Mutations in a nanobody designed against Acinetobacter ThiS

Target, the thiamine biosynthesis protein ThiS: MSEINIQIEAYGGVTRFLPAETIHLKVENPIQVEQVLNQLIKKHPQAEQAVSLCACAIGENIISRQNTIDLDCTLVLLSPVAGG

Starting nanobody (VHH): EVQLVESGGGVVQPGGSLRLSCAASGFSVEDVIVYWYRQAAGIERELIASIISGDRKLYVDSVKGRFTISRDNSENTMYLQMNSLRAEDTGLYYCAAVIIDRGGYYYMYWGQGTLVTVSS

In silico complex, binder last:
């Protein structure tokens, strides 16, 4: 059982609910994107609704929450809904 | 007033190309996150391409290598170049932008959509 480090990079309205400093999550390897987001929400419950609406990307690819991550990476969150 | 106006949709044969335009007013396309979405009949609107900070371009797998998102800051317009079109690309195409107001709130603005039909 190994672990990987996932950096969270957030854009748009979701940033209002996350800390300003870089977020790193140590997670099991392999892991689905959805489970990474569940861990993020556990650490930052106030972000749950905003995170649930985000599109996800790794590298240059917009990906589904069912995609599997098996190496260190940056998970990009794109907030498609305006925050008020 | 913020406005986004798409154009360039039409009917095209499989394998063909179209360039969609999204003219923006009331804000600069340079300073915002820009998006293209599409919506096929009976399906939820799908994000297909985006430009984020640092001019980084993101695509869903189904269009990567065939579609190119871009923006022209001098014309305040963003584009979606669509090559090697397929029947499954048929749908309404929307541009969108996320704008932060003076109070620090993010707002998403949408165009009205332009129709792309891929059929022989």
């Amino acid at each position: 059982m190994s672990e990987i480090n996932i950096q969270i990079e957030a854009y748009g309205g979701v940033t209002r609910f996350l800390p300003a400093e870089t977020i790193h999550l140590k997670v099991e390897n392999p892991i689905q994107v959805e489970q990474v987001l569940n861990q993020l929400i556990k650490k930052h419950p106030q972000a749950e609704q905003a995170v649930s609406l985000c599109a996800c990307a790794i590298g240059e690819n917009i990906i589904s929450r069912q995609n599997t991550i098996d190496l260190d990476c940056t998970l990009v969150l794109l907030s498609p809904v305006a925050g008020g | 007033e913020v406005q986004l106006v798409e154009s360039g949709g039409g009917v095209v044969q499989p394998g063909g190309s179209l360039r969609l335009s999204c003219a923006a007013s009331g804000f600069s396309v340079e300073d915002v996150i820009v998006y293209w979405y599409r919506q096929a009949a009976g399906i939820e609107r799908e994000l297909i391409a985006s430009i984020i900070s640092g001019d980084r371009k993101l695509y869903v797998d189904s269009v990567k290598g065939r579609f190119t998102i871009s923006r022209d800051n001098s014309e305040n317009t963003m584009y979606l170049q669509m090559n090697s079109l397929r029947a499954e690309d048929t749908g309404l195409y929307y541009c969108a932008a996320v704008i932060i107001d003076r109070g620090g709130y993010y707002y998403m603005y949408w165009g009205q959509g332009t129709l792309v039909t891929v059929s022989s």

The site included target Glu9 to Arg16, a loop around Glu60 to Ile62, and the C-terminal stretch from Leu78 to Gly84. At the start, binder Ile33, Ile52 and Ser53 gathered around target Tyr11, and binder Arg56 formed a salt bridge with target Glu9. The end of CDR2 ran along the target's Glu60 loop, while CDR3 reached target Gly12, Gly13, Arg16 and the tail. Residues are numbered sequentially along each chain rather than by an antibody scheme, and all mutations were in the binder. All structures and changes in binding were computed from modelled interfaces, and none was measured.

Variant 1. Two CDR3 mutations were combined, Tyr105 to Gly and Met108 to Leu. Tyr105 had rested against target Arg16, Gly83 and Gly84, and Met108 against target Pro80. Predicted affinity was about the same, so the starting design remained the current lead. Gly105 made no lasting contact, and Leu108 only grazed target Val81 and Gly83, suggesting that neither original side chain was essential.

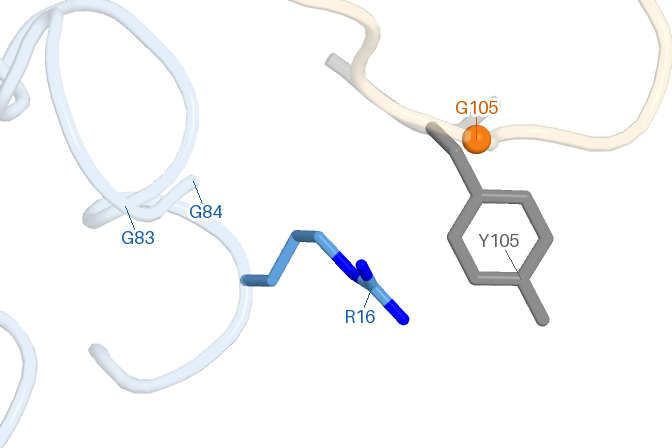
Tyr105 to Gly near target Arg16, Gly83 and Gly84, with the old side chain gray, the new one orange and target residues blue. Throughout, dashed lines are the polar contacts of just the one model drawn; only those that persist from model to model count as bonds in the text.

Variant 2. Leu58 to Ile altered a CDR2 residue that lay against target Ala57, Glu60, Ile62 and Leu78. The result was a large predicted loss, and the mutation was dropped. Ile58 touched target Asn61 in place of Leu78, and binder Tyr105 lost target Gly84. The two side chains are equal in size, so branching next to the backbone probably fitted this surface less well.

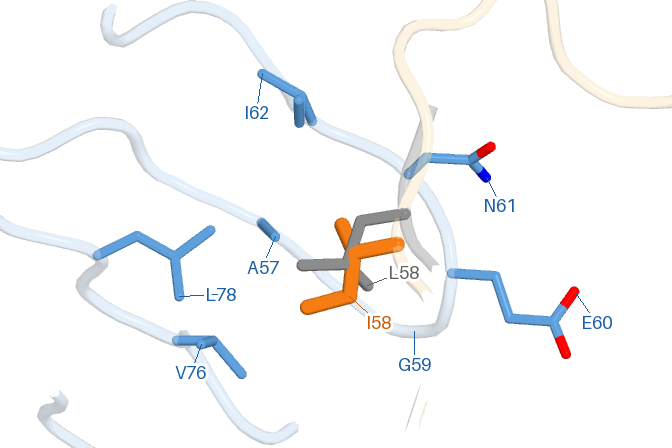
Leu58 to Ile, with target residues including Ala57, Glu60, Asn61, Ile62 and Leu78.

Variant 3. Tyr105 to Trp and Met108 to Val replaced the CDR3 side chains that met target Arg16, Gly83 and Gly84, and target Pro80, respectively. The variant ranked level with the current lead and was not kept. Trp105 found no stable partner. Val108 settled against target Val81, as did binder Tyr35, Tyr37 and Trp110, but the extra packing brought no net predicted benefit.

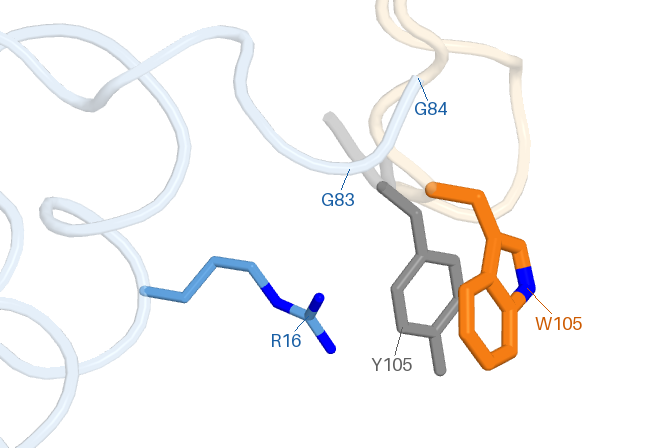
Tyr105 to Trp beside target Arg16, Gly83 and Gly84.

Variant 4. Val32 to Ala in CDR1 was paired with Ser53 to Pro in CDR2. Val32 had no persistent target contact, whereas Ser53 touched target Tyr11. Predicted affinity rose, and this became the current lead. Pro53 still met Tyr11 and Ala32 stayed off the target, while binder Met108 gained target Val81 and binder Tyr105 lost target Gly84. Proline may stiffen the loop and offer a compact nonpolar face to the aromatic ring, though either mutation could have been responsible.

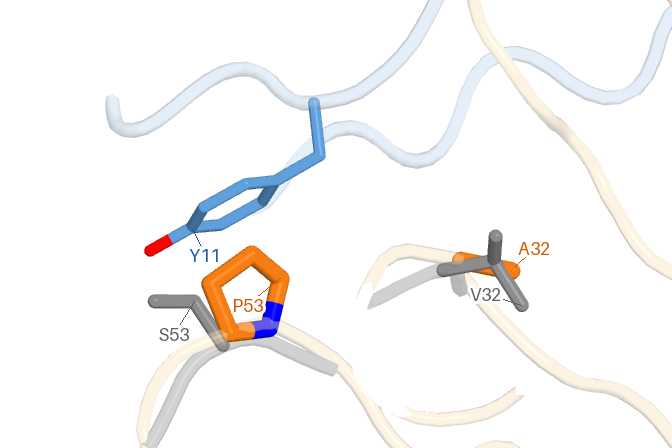
Ser53 to Pro and Val32 to Ala, with target Tyr11.

Variant 5. Lys57 to Asn in CDR2 came with Tyr105 to Asp. Lys57 had only brushed target Glu60, and Tyr105 leaned on target Arg16. With predicted affinity essentially unchanged, the current lead stood. Asn57 remained marginal, Asp105 formed a salt bridge with Arg16, and binder Met108 lost target Val81. The new charge pair may have done little more than repay the cost of shedding water.

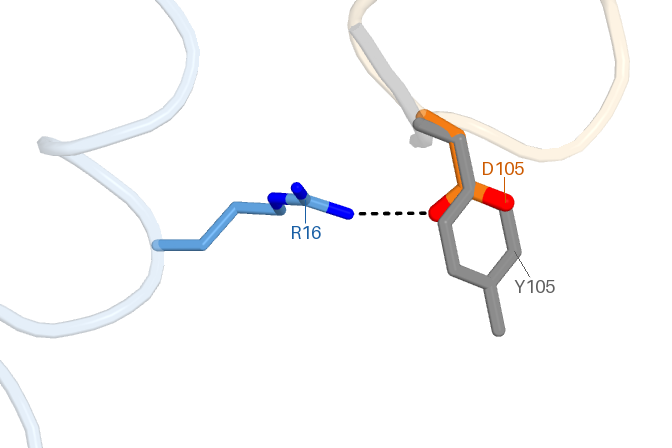
Tyr105 to Asp next to target Arg16.

Variant 6. Asp31 to Glu lengthened an acidic CDR1 residue that made no regular contact with ThiS. No appreciable change in affinity was predicted, and Asp31 was retained. Glu31 did not engage the target either. Elsewhere, binder Gly104 gained a backbone hydrogen bond to target Arg16, and binder Met108 slipped off target Val81.

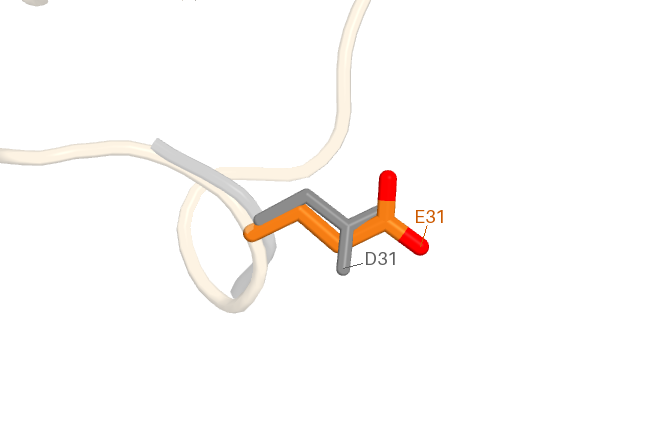
Asp31 to Glu, with no target residue close enough to draw.

Variant 7. Ser50 to Met in CDR2 and Gly104 to Tyr in CDR3 enlarged two residues that had lightly touched target Leu78 and Arg16, respectively. Predicted affinity fell sharply, and both were discarded. Met50 pressed against target Ile62 and Leu78, and Tyr104 against Arg16. However, the salt bridge from binder Lys64 to target Glu60 disappeared, as did the packing of binder Tyr105 and Met108 against target Arg16 and Val81. Added bulk at either position may have displaced its neighbours.

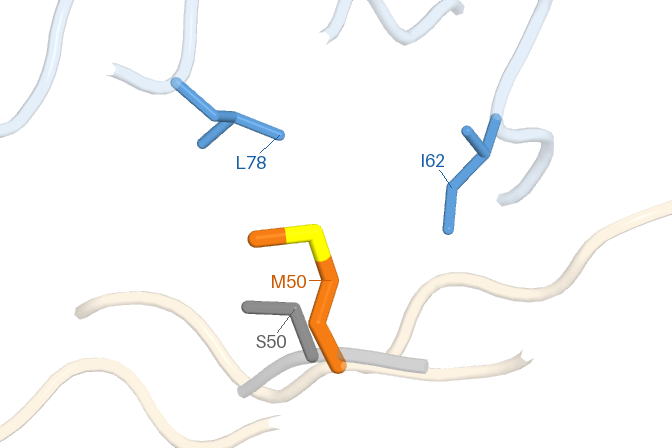
Ser50 to Met with target Ile62 and Leu78.

Variant 8. Pro53 to His and Tyr59 to Lys both lay in CDR2. Pro53 had sat against target Tyr11, and Tyr59 made backbone-to-backbone hydrogen bonds with target Glu60 and Ile62. This variant ranked far lower than the current lead and was set aside. The new residues preserved those contacts, but binder Lys64 lost its salt bridge to Glu60 and binder Met108 lost target Val81. Removing the rigid proline or the tyrosine ring could have unsettled CDR2, although their effects were not separated.

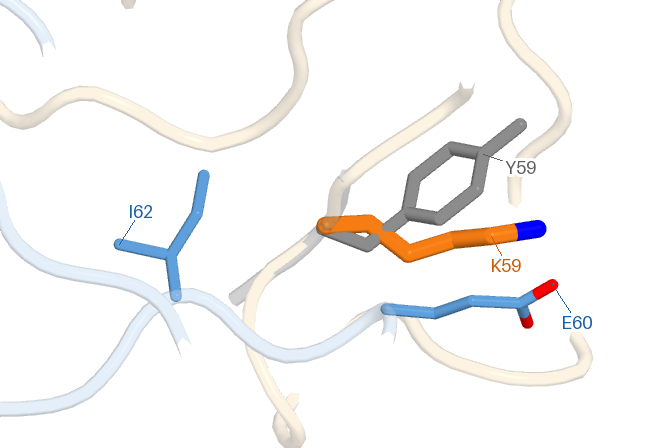
Tyr59 to Lys alongside target Glu60 and Ile62.

Variant 9. Val34 to Leu changed a CDR1 residue with no sustained target contact. The prediction was neutral, leaving the current lead in place. Leu34 likewise stayed out of the interface, which probably explains why this conservative exchange mattered little.

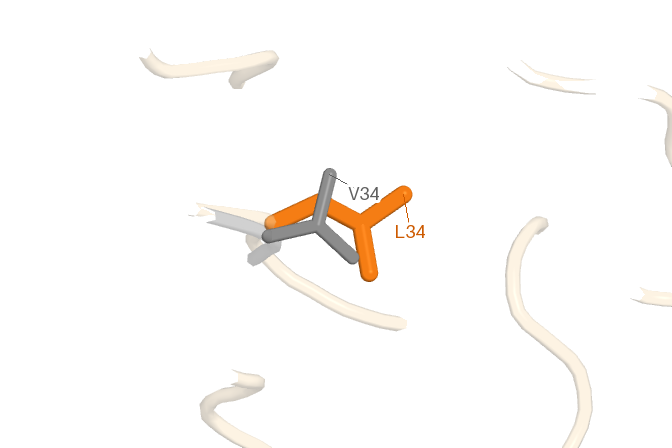
Val34 to Leu, with no target residue within drawing range.

Variant 10. Tyr105 to Lys put a positive charge where the ring had lain against target Arg16. Predicted affinity held steady, and the mutation was not adopted. Lys105 made only glancing contact with Arg16. Since both charges had now been tolerated here, the position seemed to contribute little.

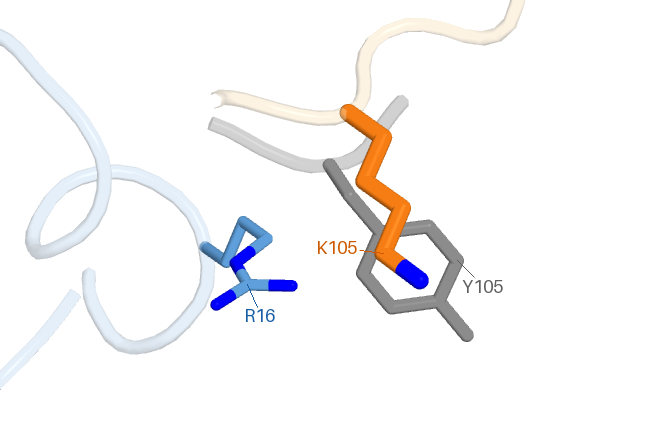
Tyr105 to Lys near target Arg16.

Variant 11. Pro53 to Phe, made alone, replaced the CDR2 residue adjoining target Tyr11. It was expected to reduce affinity greatly, so Pro53 stayed. Phe53 still touched Tyr11, but binder Ile52 lost target Leu78 and binder Met108 lost target Val81. Together with the histidine in variant 8, this suggested that a large ring here disturbs the fit of the surrounding loop.

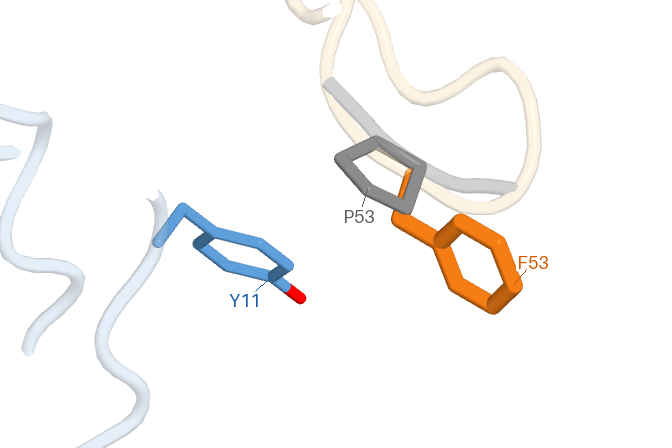
Pro53 to Phe beside target Tyr11.

Variant 12. Met108 to His changed the CDR3 residue lying against target Pro80 and Val81. A predicted gain made this the current lead. His108 contacted target Val81 and Ala82 and hydrogen-bonded to the Ala82 backbone. Binder Tyr37 gained a hydrogen bond to the Val81 backbone, and binder Ala96 and Val98 closed around that valine. Histidine probably suited the tail because it can both pack and satisfy an exposed backbone group. The salt bridge from binder Lys64 to target Glu60 was lost here too, so its loss alone was unlikely to explain variants 7 and 8.

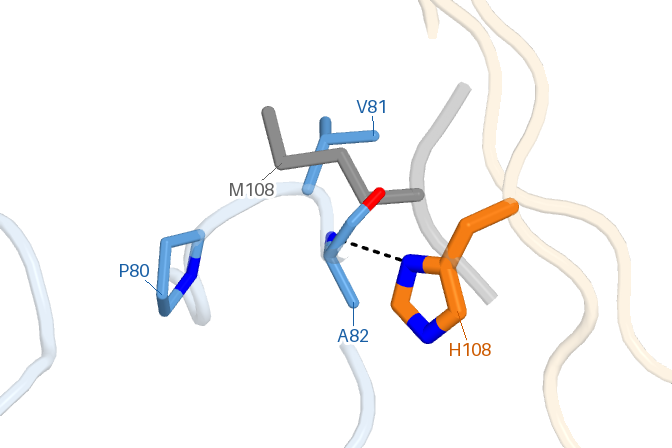
Met108 to His with target Pro80, Val81 and Ala82.

Variant 13. Val98 to Ile and Tyr105 to Gly were made together in CDR3. Val98 had packed against target Val81, while Tyr105 by now only skimmed target Arg16. The pair ranked about even with the current lead and was not carried forward. Ile98 kept the Val81 contact and Gly105 stayed peripheral, suggesting room for an extra methyl group at position 98.

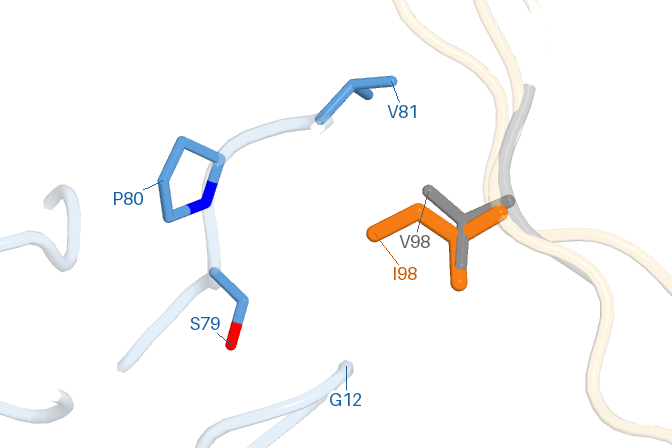
Val98 to Ile among target Gly12, Ser79, Pro80 and Val81.

Variant 14. Tyr105 to Trp, this time alone, enlarged the ring that brushed target Arg16. Computed affinity hardly moved, and the current lead was retained. As in variant 3, Trp105 had no consistent contact, so its larger surface apparently went unused.

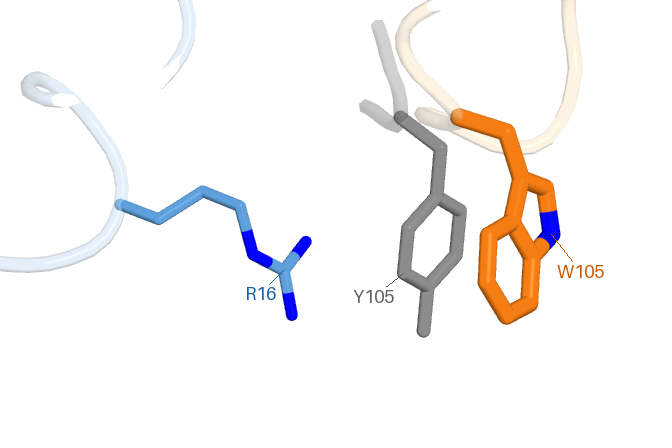
Tyr105 to Trp near target Arg16.

Variant 15. Arg102 to Pro accompanied Tyr105 to Glu in CDR3. Arg102 had no settled target partner, and Tyr105 just reached target Arg16. Neither a gain nor a loss was predicted, and the pair was left behind. Pro102 remained off the target and Glu105 only grazed Arg16, consistent with a permissive stretch of loop.

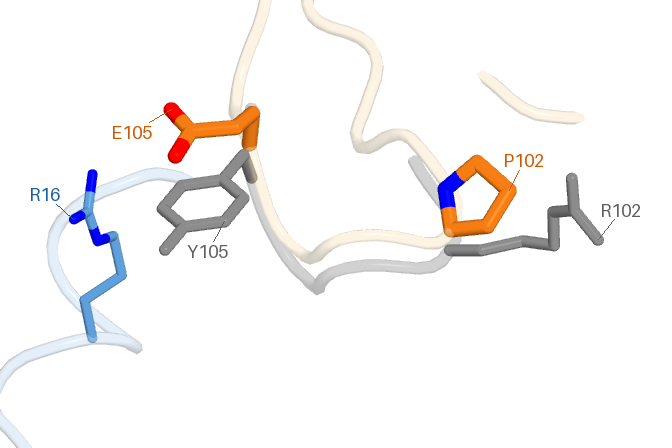
Tyr105 to Glu and Arg102 to Pro, with target Arg16.

Variant 16. Asp31 to Glu was combined with Val98 to Ile. Asp31 lay outside the interface, and Val98 bordered target Val81. Predicted affinity stayed about level, so the current lead was unchanged. Glu31 found no partner and Ile98 still met Val81, echoing variants 6 and 13.

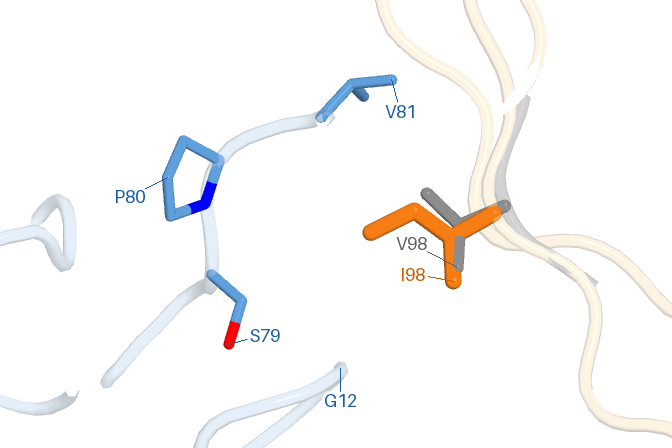
Val98 to Ile, shown with target Gly12 and Ser79 to Val81.

Variant 17. Tyr35 to Thr in CDR1 was joined by Leu58 to Phe in CDR2. Tyr35 had contacted target Leu78 and Val81 and hydrogen-bonded to the target Ser79 backbone, while Leu58 touched target Ala57, Glu60 and Ile62. Predicted affinity fell steeply, and the variant was rejected. Thr35 no longer engaged the target, whereas Phe58 added target Val76 and Leu78. Binder Val98 gained target Pro80, but binder Tyr37, Ile52 and Pro53 lost their packing against target Val81, Leu78 and Tyr11, respectively. The missing tyrosine, crowding by phenylalanine, or both could account for the loss.

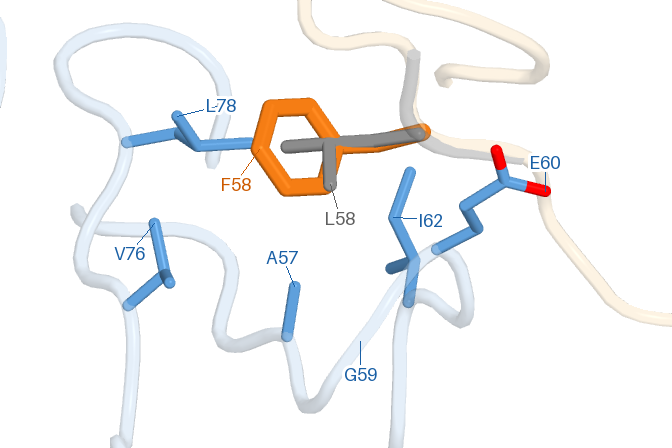
Leu58 to Phe, with target residues including Ala57, Glu60, Ile62, Val76 and Leu78.

The best design was variant 12, which carried Val32 to Ala, Ser53 to Pro and Met108 to His. It ranked far higher than the start, and its interface was predicted with confidence.

Final sequence: EVQLVESGGGVVQPGGSLRLSCAASGFSVEDAIVYWYRQAAGIERELIASIIPGDRKLYVDSVKGRFTISRDNSENTMYLQMNSLRAEDTGLYYCAAVIIDRGGYYYHYWGQGTLVTVSS

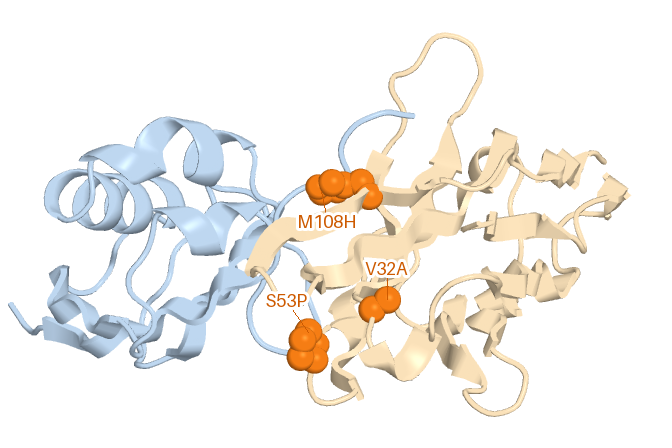
The final complex, with ThiS pale blue, the nanobody pale orange and side chains that differ from the start as orange spheres.

The predictions favored a binder that grips the ThiS tail by surrounding target Val81 and hydrogen-bonding to the nearby backbone. Binder Tyr35, Tyr37, His108 and Trp110 combined ring packing with such bonds, supported by Ala96 and by Val or Ile at 98. At binder position 108, histidine was preferred to methionine, while leucine and valine showed no advantage in paired mutations.

Around target Tyr11, the favored arrangement had binder Ile33, Ile52 and a compact residue at 53, best seen as proline together with Ala32, while binder Arg56 paired with target Glu9. Nearby, binder Tyr106 covered target Gly12 and Gly13. At the target's Glu60 to Ile62 loop, the predictions favored binder Leu58, alongside backbone pairing through Tyr59 and nonpolar contact from Leu47 and Val60.

The predictions argued against Ile58 and Phe53 in the binder, and against the pairs Met50 with Tyr104, His53 with Lys59, and Thr35 with Phe58. Binder positions 31, 34, 57, 102 and especially 105 tolerated the mutations tried but offered no predicted gain, even with a new salt bridge to target Arg16.